Researcher: The target is human RSPRY1, RING finger and SPRY domain-containing protein 1. The site is a surface of strands and loops, and the binder is a nanobody.

Target sequence: LFLKEGRQLTYEKVNLSSIRAMLNSNDVSEYLKISPHGLEARCDASSFESVRCTFCVDAGVWYYEVTVVTSGVMQIGWATRDSKFLNHEGYGIGDDEYSCAYDGCRQLIWYNARSKPHIHPCWKEGDTVGFLLDLNEKQMIFFLNGNQLPPEKQVFSSTVSGFFAAASFMSYQQCEFNFGAKPF

Starting nanobody: QVQLQESGGGLVQPGSSLRLSCAASGFTFSSYSMHWVRQAPGKGPEWVSSISDSGDSTNYATSVKGRFSISRDNPSKTLYLQMNSLRPEDSAVYYCARTEMVYNSSYAFDYRGQGTQVTVSS

Structure prediction before any mutation:
Amino acid sequence: LFLKEGRQLTYEKVNLSSIRAMLNSNDVSEYLKISPHGLEARCDASSFESVRCTFCVDAGVWYYEVTVVTSGVMQIGWATRDSKFLNHEGYGIGDDEYSCAYDGCRQLIWYNARSKPHIHPCWKEGDTVGFLLDLNEKQMIFFLNGNQLPPEKQVFSSTVSGFFAAASFMSYQQCEFNFGAKPF
Amino acid sequence: QVQLQESGGGLVQPGSSLRLSCAASGFTFSSYSMHWVRQAPGKGPEWVSSISDSGDSTNYATSVKGRFSISRDNPSKTLYLQMNSLRPEDSAVYYCARTEMVYNSSYAFDYRGQGTQVTVSS
Repeated sequence: LFLKEGRQLTYEKVNLSSIRAMLNSNDVSEYLKISPHGLEARCDASSFESVRCTFCVDAGVWYYEVTVVTSGVMQIGWATRDSKFLNHEGYGIGDDEYSCAYDGCRQLIWYNARSKPHIHPCWKEGDTVGFLLDLNEKQMIFFLNGNQLPPEKQVFSSTVSGFFAAASFMSYQQCEFNFGAKPF
Repeated sequence: QVQLQESGGGLVQPGSSLRLSCAASGFTFSSYSMHWVRQAPGKGPEWVSSISDSGDSTNYATSVKGRFSISRDNPSKTLYLQMNSLRPEDSAVYYCARTEMVYNSSYAFDYRGQGTQVTVSS
């Protein structure tokens, strides 16, 4: 399910016909490698590396997907600009009050450095993970191969700014993002 | 209370095999996916392998795929890692881990045991 409302993505605001939604090589922790097309990221370092995408959303309903390339520990979801990348301290997306993340290796949802179990099986290579942000109802919904979890709402109690798609990667982990260029 | 106890490590030559075991207690073992994680001195944790609660689905890190095999025996509450064709870069302390636990930060796995040392030296 792709749901897009609200404001134009800001990365290419001057030329609306060429809006580029991709991982932001200027909003990334020190050792994360981002592909030339900006849609794939890989960590080859021993630290927990993080990135935000190029667009910030503050209204409407938004959706993106990730293809699992490696099935180890990644934390993928949504973060505001206030979420800090503390990559050498082992903190990733979901480890502060400004972010919430899905972890398909350990079967956890992360918020404010606390985790809770989810009912999805462990993700595997080739799986599609979906990420819905509903700013009208103030909820986040995660999907594994089309199967959704109950909504997550706690992150909205602390946030005062818009959200970016965001992810954190343990050593040797890799995934590919689809912000809508491919059909969902 | 959750307890995990790893064993089976040792000092071996390259090309050798080892089988690691993890004895679990204090929780319903058959209800949880289980993981092997390794950590070499001065390095962060590295996910190695996972197995579903029933044992029907397994996943492996690229660096060990084809050489390592994860298994479990739910009646005996034991997790295993068969490690074949060992290489010097496999040297690390190996931990078994369960989901649902937070230690310090999300980067940490839920370790409850001391781990078992595997050393592969030429």

How do they meet?

Modeller: The structures and binding effects described here are computed, and however plausible, none is measured. Numbering is sequential along each chain, without an antibody scheme. The binder's CDR3 loop lies across target Gly90, Tyr91, Asp95, Arg106 and Trp110, while CDR1, CDR2 and the framework add contacts nearby.

Researcher: Binder Asn104, in CDR3, only grazes target Tyr91. What does N104G do?

Modeller: It is predicted to strengthen binding and becomes the current lead. Gly104 forms a backbone-to-backbone hydrogen bond with target Ala113, perhaps because glycine allows a turn that other residues resist.

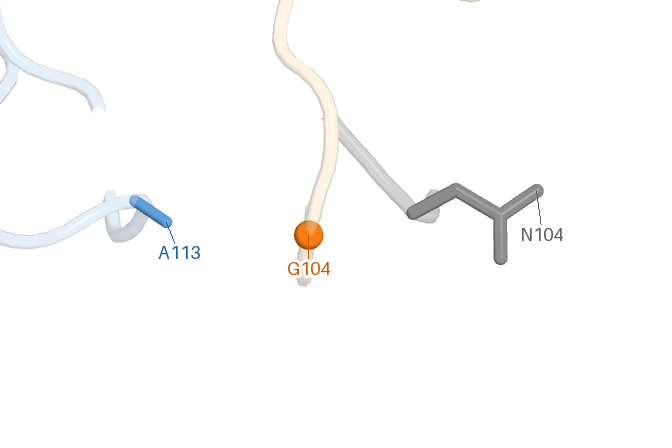
N104G beside target Ala113, with the old side chain gray, the new residue orange and the target blue. Dashes in these pictures mark polar contacts in a single prediction; the text counts only contacts that most of the models share.

Researcher: Binder Ser105 rests against target Gly90 and Tyr91, hydrogen-bonding to the former's backbone. What about S105W?

Modeller: The modelled interface deteriorates sharply. Trp105 loses those contacts and merely brushes target Trp110, while packing elsewhere loosens. The indole is probably too bulky here.

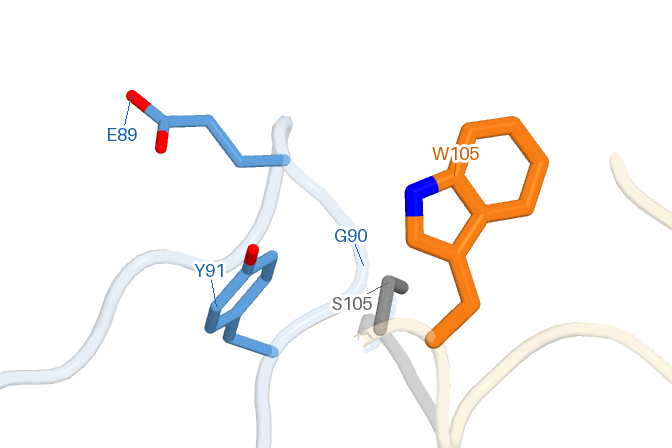
S105W with target Glu89, Gly90 and Tyr91.

Researcher: And S105H, at the same serine?

Modeller: That is expected to hurt. His105 keeps the serine's contacts, but others shift, and binder Val102 leaves target Trp110. Accommodating the ring may displace the loop.

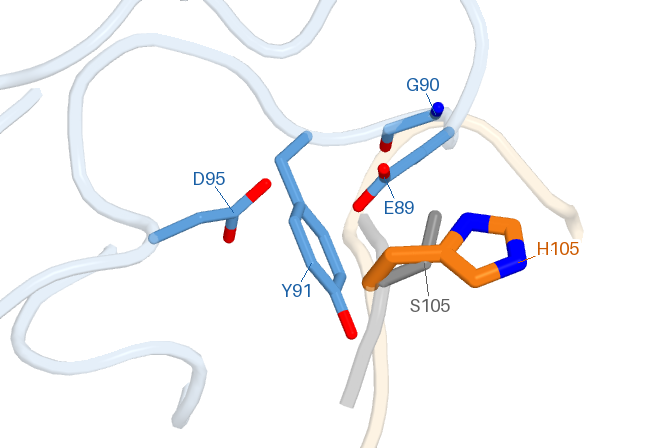
S105H with target Glu89, Gly90, Tyr91 and Asp95.

Researcher: How does S105P compare with that serine?

Modeller: It gives a predicted gain and is carried forward. Pro105 sits against target Gly90 and Tyr91 without the hydrogen bond. Its compact ring may hold the loop in a suitable shape, outweighing that loss.

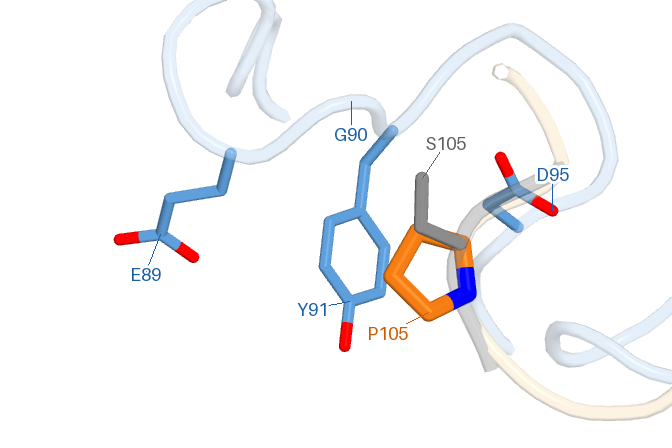
S105P with target Glu89, Gly90, Tyr91 and Asp95.

Researcher: T99L/P105W replaces that proline and binder Thr99, which touches target Arg106 and Leu108 and hydrogen-bonds to the arginine's backbone. What happens?

Modeller: The pair is predicted to destabilize the complex greatly, leaving no reliable placement for the binder. Tryptophan was already unfavorable at 105, so leucine's share is unclear.

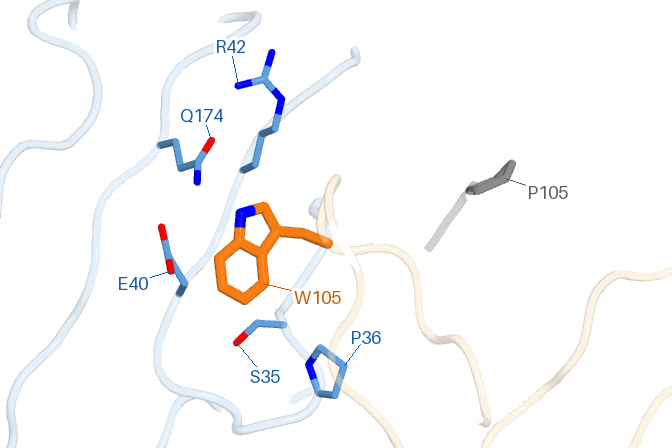
P105W from T99L/P105W, with the old binder overlaid on the new pose near target Ser35, Pro36, Glu40 and Arg42.

Researcher: Binder Glu100 has only glancing contact with target Leu108 and Ser115. What does E100M give?

Modeller: A large predicted loss, with the binding pose uncertain. The glutamate's sparse contacts do not explain it.

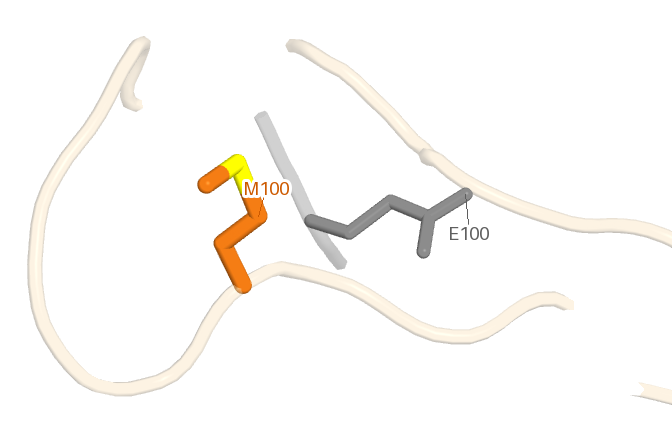
E100M, with the old binder overlaid on the new pose and no target residue close enough to draw.

Researcher: T99Y/G104L changes the binder residues that hydrogen-bond to the target backbone at Arg106 and Ala113. How does that trial fare?

Modeller: It is predicted to weaken binding severely, and no dependable pose emerges. Tyrosine may crowd its site, or leucine may strain the turn; the trial cannot separate them.

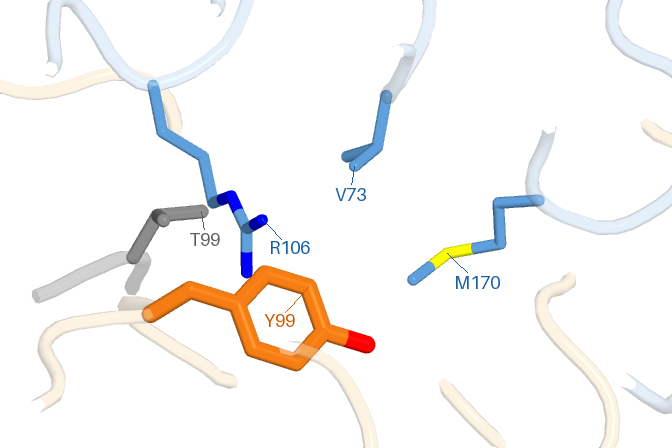
T99Y from T99Y/G104L, with the old binder overlaid on the new pose near target Val73, Arg106 and Met170.

Researcher: Binder Pro105 lies against target Gly90 and Tyr91. What about P105E?

Modeller: It is expected to hurt badly, and the new contacts cannot be trusted. Glutamate gives up proline's rigidity and might be repelled by nearby target Glu89 and Asp95.

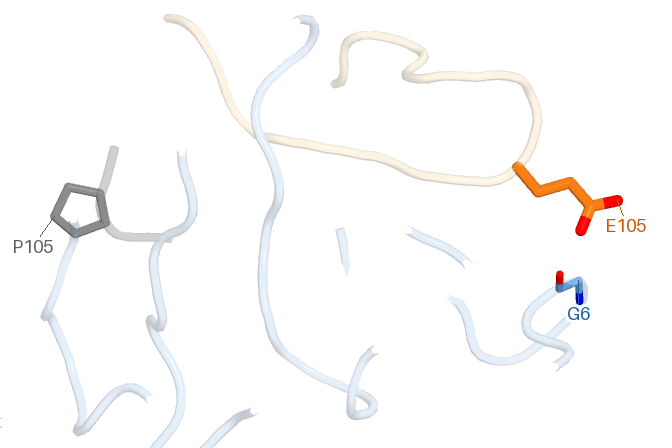
P105E, with the old binder overlaid on the new pose near target Gly6.

Researcher: Binder Thr99 meets target Arg106 and Leu108, while binder Met101 touches target Pro117. What does T99V/M101Y do?

Modeller: The modelled interface improves, and both changes join the current lead. Val99 keeps threonine's packing without its hydrogen bond, and Tyr101 rests on target Pro117. Valine's similar shape and an aromatic ring against proline are both plausible fits, but neither change is isolated.

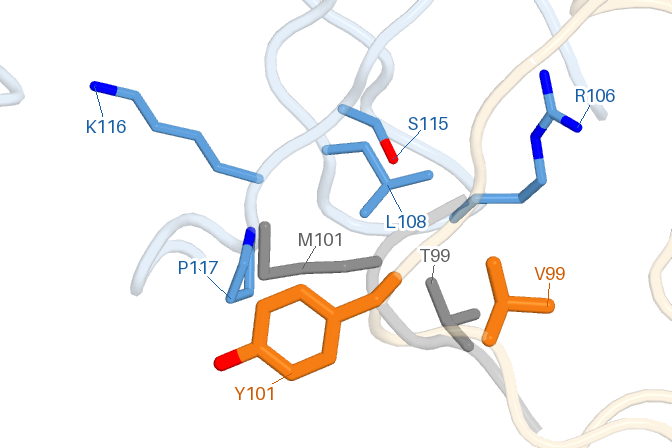
T99V/M101Y with target Arg106, Leu108, Ser115, Lys116 and Pro117.

Researcher: Binder Asn59, in CDR2, touches target Ser71 and hydrogen-bonds to the backbone of target Trp123. Binder Val102 contacts target Trp110 and Ser115. What about N59T/V102M?

Modeller: A predicted loss. Met102 retains valine's contacts, whereas Thr59 lies against target Ser71 and Lys124 without the Trp123 bond. That missing bond may matter, though methionine could also contribute.

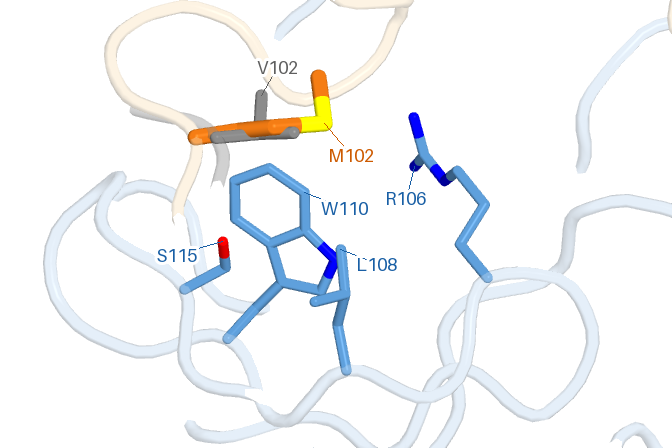
V102M from N59T/V102M, with target Arg106, Leu108, Trp110 and Ser115.

Researcher: And changing only that asparagine, with N59H?

Modeller: This is predicted to destabilize the complex substantially. His59 hydrogen-bonds to target Ser71 instead of Trp123, and CDR1 and framework contacts rearrange. As with threonine, the Trp123 bond disappears, suggesting that it helps position the binder.

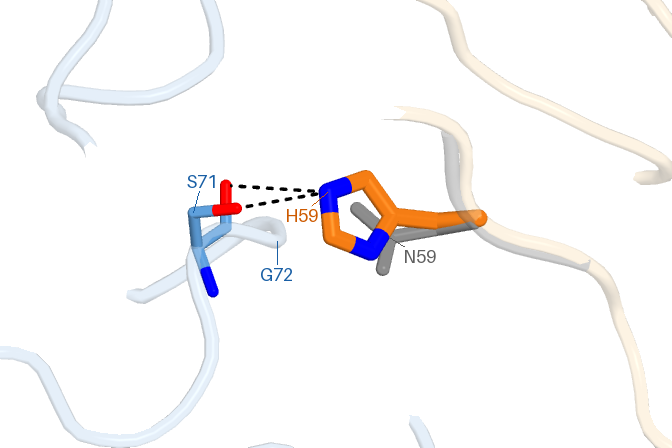
N59H, with the old binder overlaid on the new pose near target Ser71 and Gly72.

Researcher: Binder Gly104 pairs its backbone with target Ala113. What does G104L do alone?

Modeller: The modelled interface probably deteriorates. Leu104 only skims target Trp110 and Ala113, and the backbone bond is gone. Asparagine also lacked it, consistent with a turn that prefers glycine.

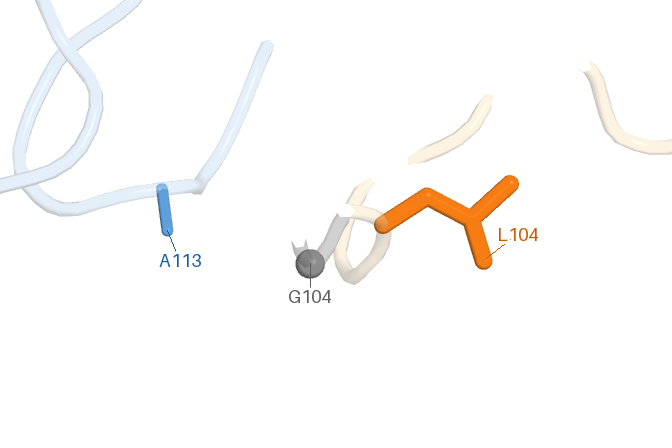
G104L beside target Ala113.

Researcher: Binder Ser33, in CDR1, hydrogen-bonds to target Gln107. Binder Val102 touches target Trp110 and bonds through its backbone to target Ser115. What about S33T/V102I?

Modeller: The pair is predicted to stabilize the complex and is carried forward. Those contacts persist, and Ile102 also reaches target Arg106 and Leu108. Its extra carbon may fill space there, although Thr33 could share the credit.

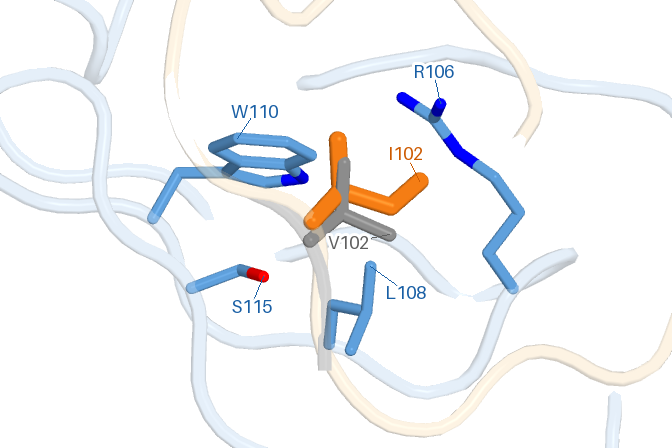
V102I from S33T/V102I, with target Arg106, Leu108, Trp110 and Ser115.

Researcher: Binder Ser106 hydrogen-bonds to target Gln75 and Asp95, and through its backbone to target Gly90, Asp95 and Arg106. How does S106T fare?

Modeller: It is predicted to weaken binding. Thr106 adds packing but loses the bond to target Gln75 and its own backbone's bond to Asp95. Binder Tyr107 also sheds contacts. The added methyl seems to crowd a closely fitted polar site.

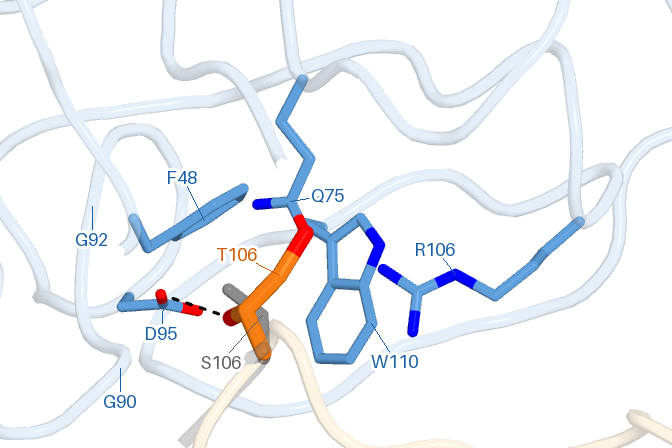
S106T with target Phe48, Gln75, Gly90, Asp95, Arg106 and Trp110.

Researcher: Binder Ile102 nestles among target Arg106, Leu108 and Trp110, and binder Gly104 bonds to target Ala113. What does I102N/G104L give?

Modeller: It is expected to hurt. Both new residues make only faint contact, and the bonds to target Ser115 and Ala113 vanish. Polar asparagine may suit this nonpolar patch poorly, but G104L was already a probable loss.

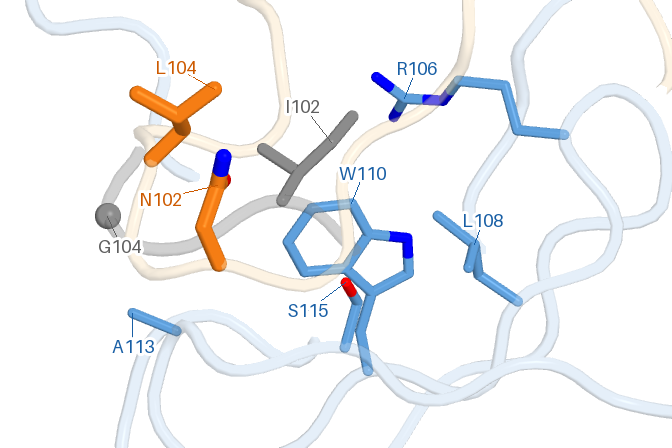
I102N/G104L with target Arg106, Leu108, Trp110, Ala113 and Ser115.

Researcher: Binder Val99 sits against target Arg106 and Leu108. What about V99Q?

Modeller: The predicted loss is large, and the binder has no trustworthy pose. Glutamine may be too long for a space that accepts threonine and valine.

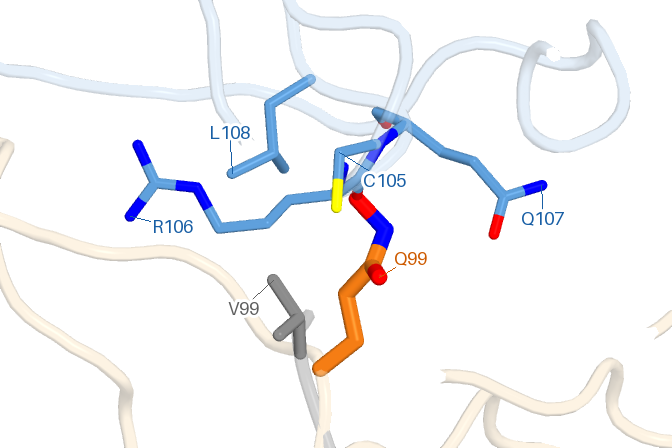
V99Q, with the old binder overlaid on the new pose near target Cys105, Arg106, Gln107 and Leu108.

Researcher: Which design is best overall?

Modeller: The one carrying S33T/T99V/M101Y/V102I/N104G/S105P. It shows a large predicted gain over the start, with a confidently modelled interface.

Its sequence: QVQLQESGGGLVQPGSSLRLSCAASGFTFSSYTMHWVRQAPGKGPEWVSSISDSGDSTNYATSVKGRFSISRDNPSKTLYLQMNSLRPEDSAVYYCARVEYIYGPSYAFDYRGQGTQVTVSS

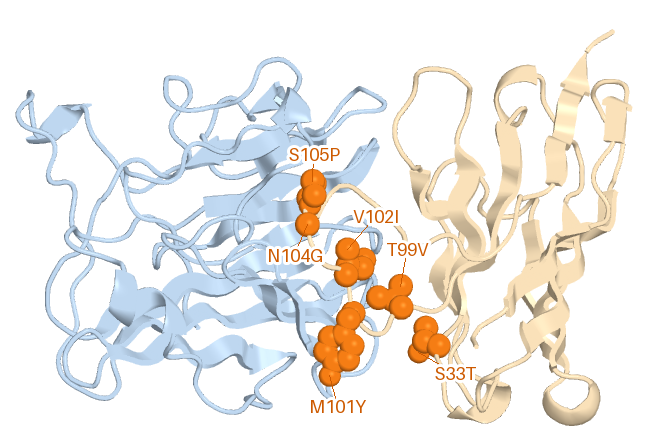
The final complex, with the target pale blue, the binder pale orange and side chains that differ from the start as orange spheres.

Researcher: What does this target want from a binder?

Modeller: The predictions favor a CDR3 whose backbone hydrogen-bonds to target Gly90, Ala113 and Ser115, with a compact turn of binder Gly104, Pro105 and Ser106. They also favor branched, nonpolar Val99 and Ile102 against target Arg106 and Leu108, and aromatic Tyr101 against target Pro117, though these binder residues arrived in paired changes.

Around that core, binder Asn59 and Thr33 offer short polar groups to target Trp123 and Gln107, respectively. Binder Trp47, Tyr107 and Phe109 supply aromatic packing, and binder Lys65 forms a salt bridge with target Glu125, but no trial varies them.

On the binder, the predictions argue against bulky or acidic residues at 105, glutamine at 99, methionine at 100, histidine at 59, even an extra methyl at 106, and probably a side chain at 104.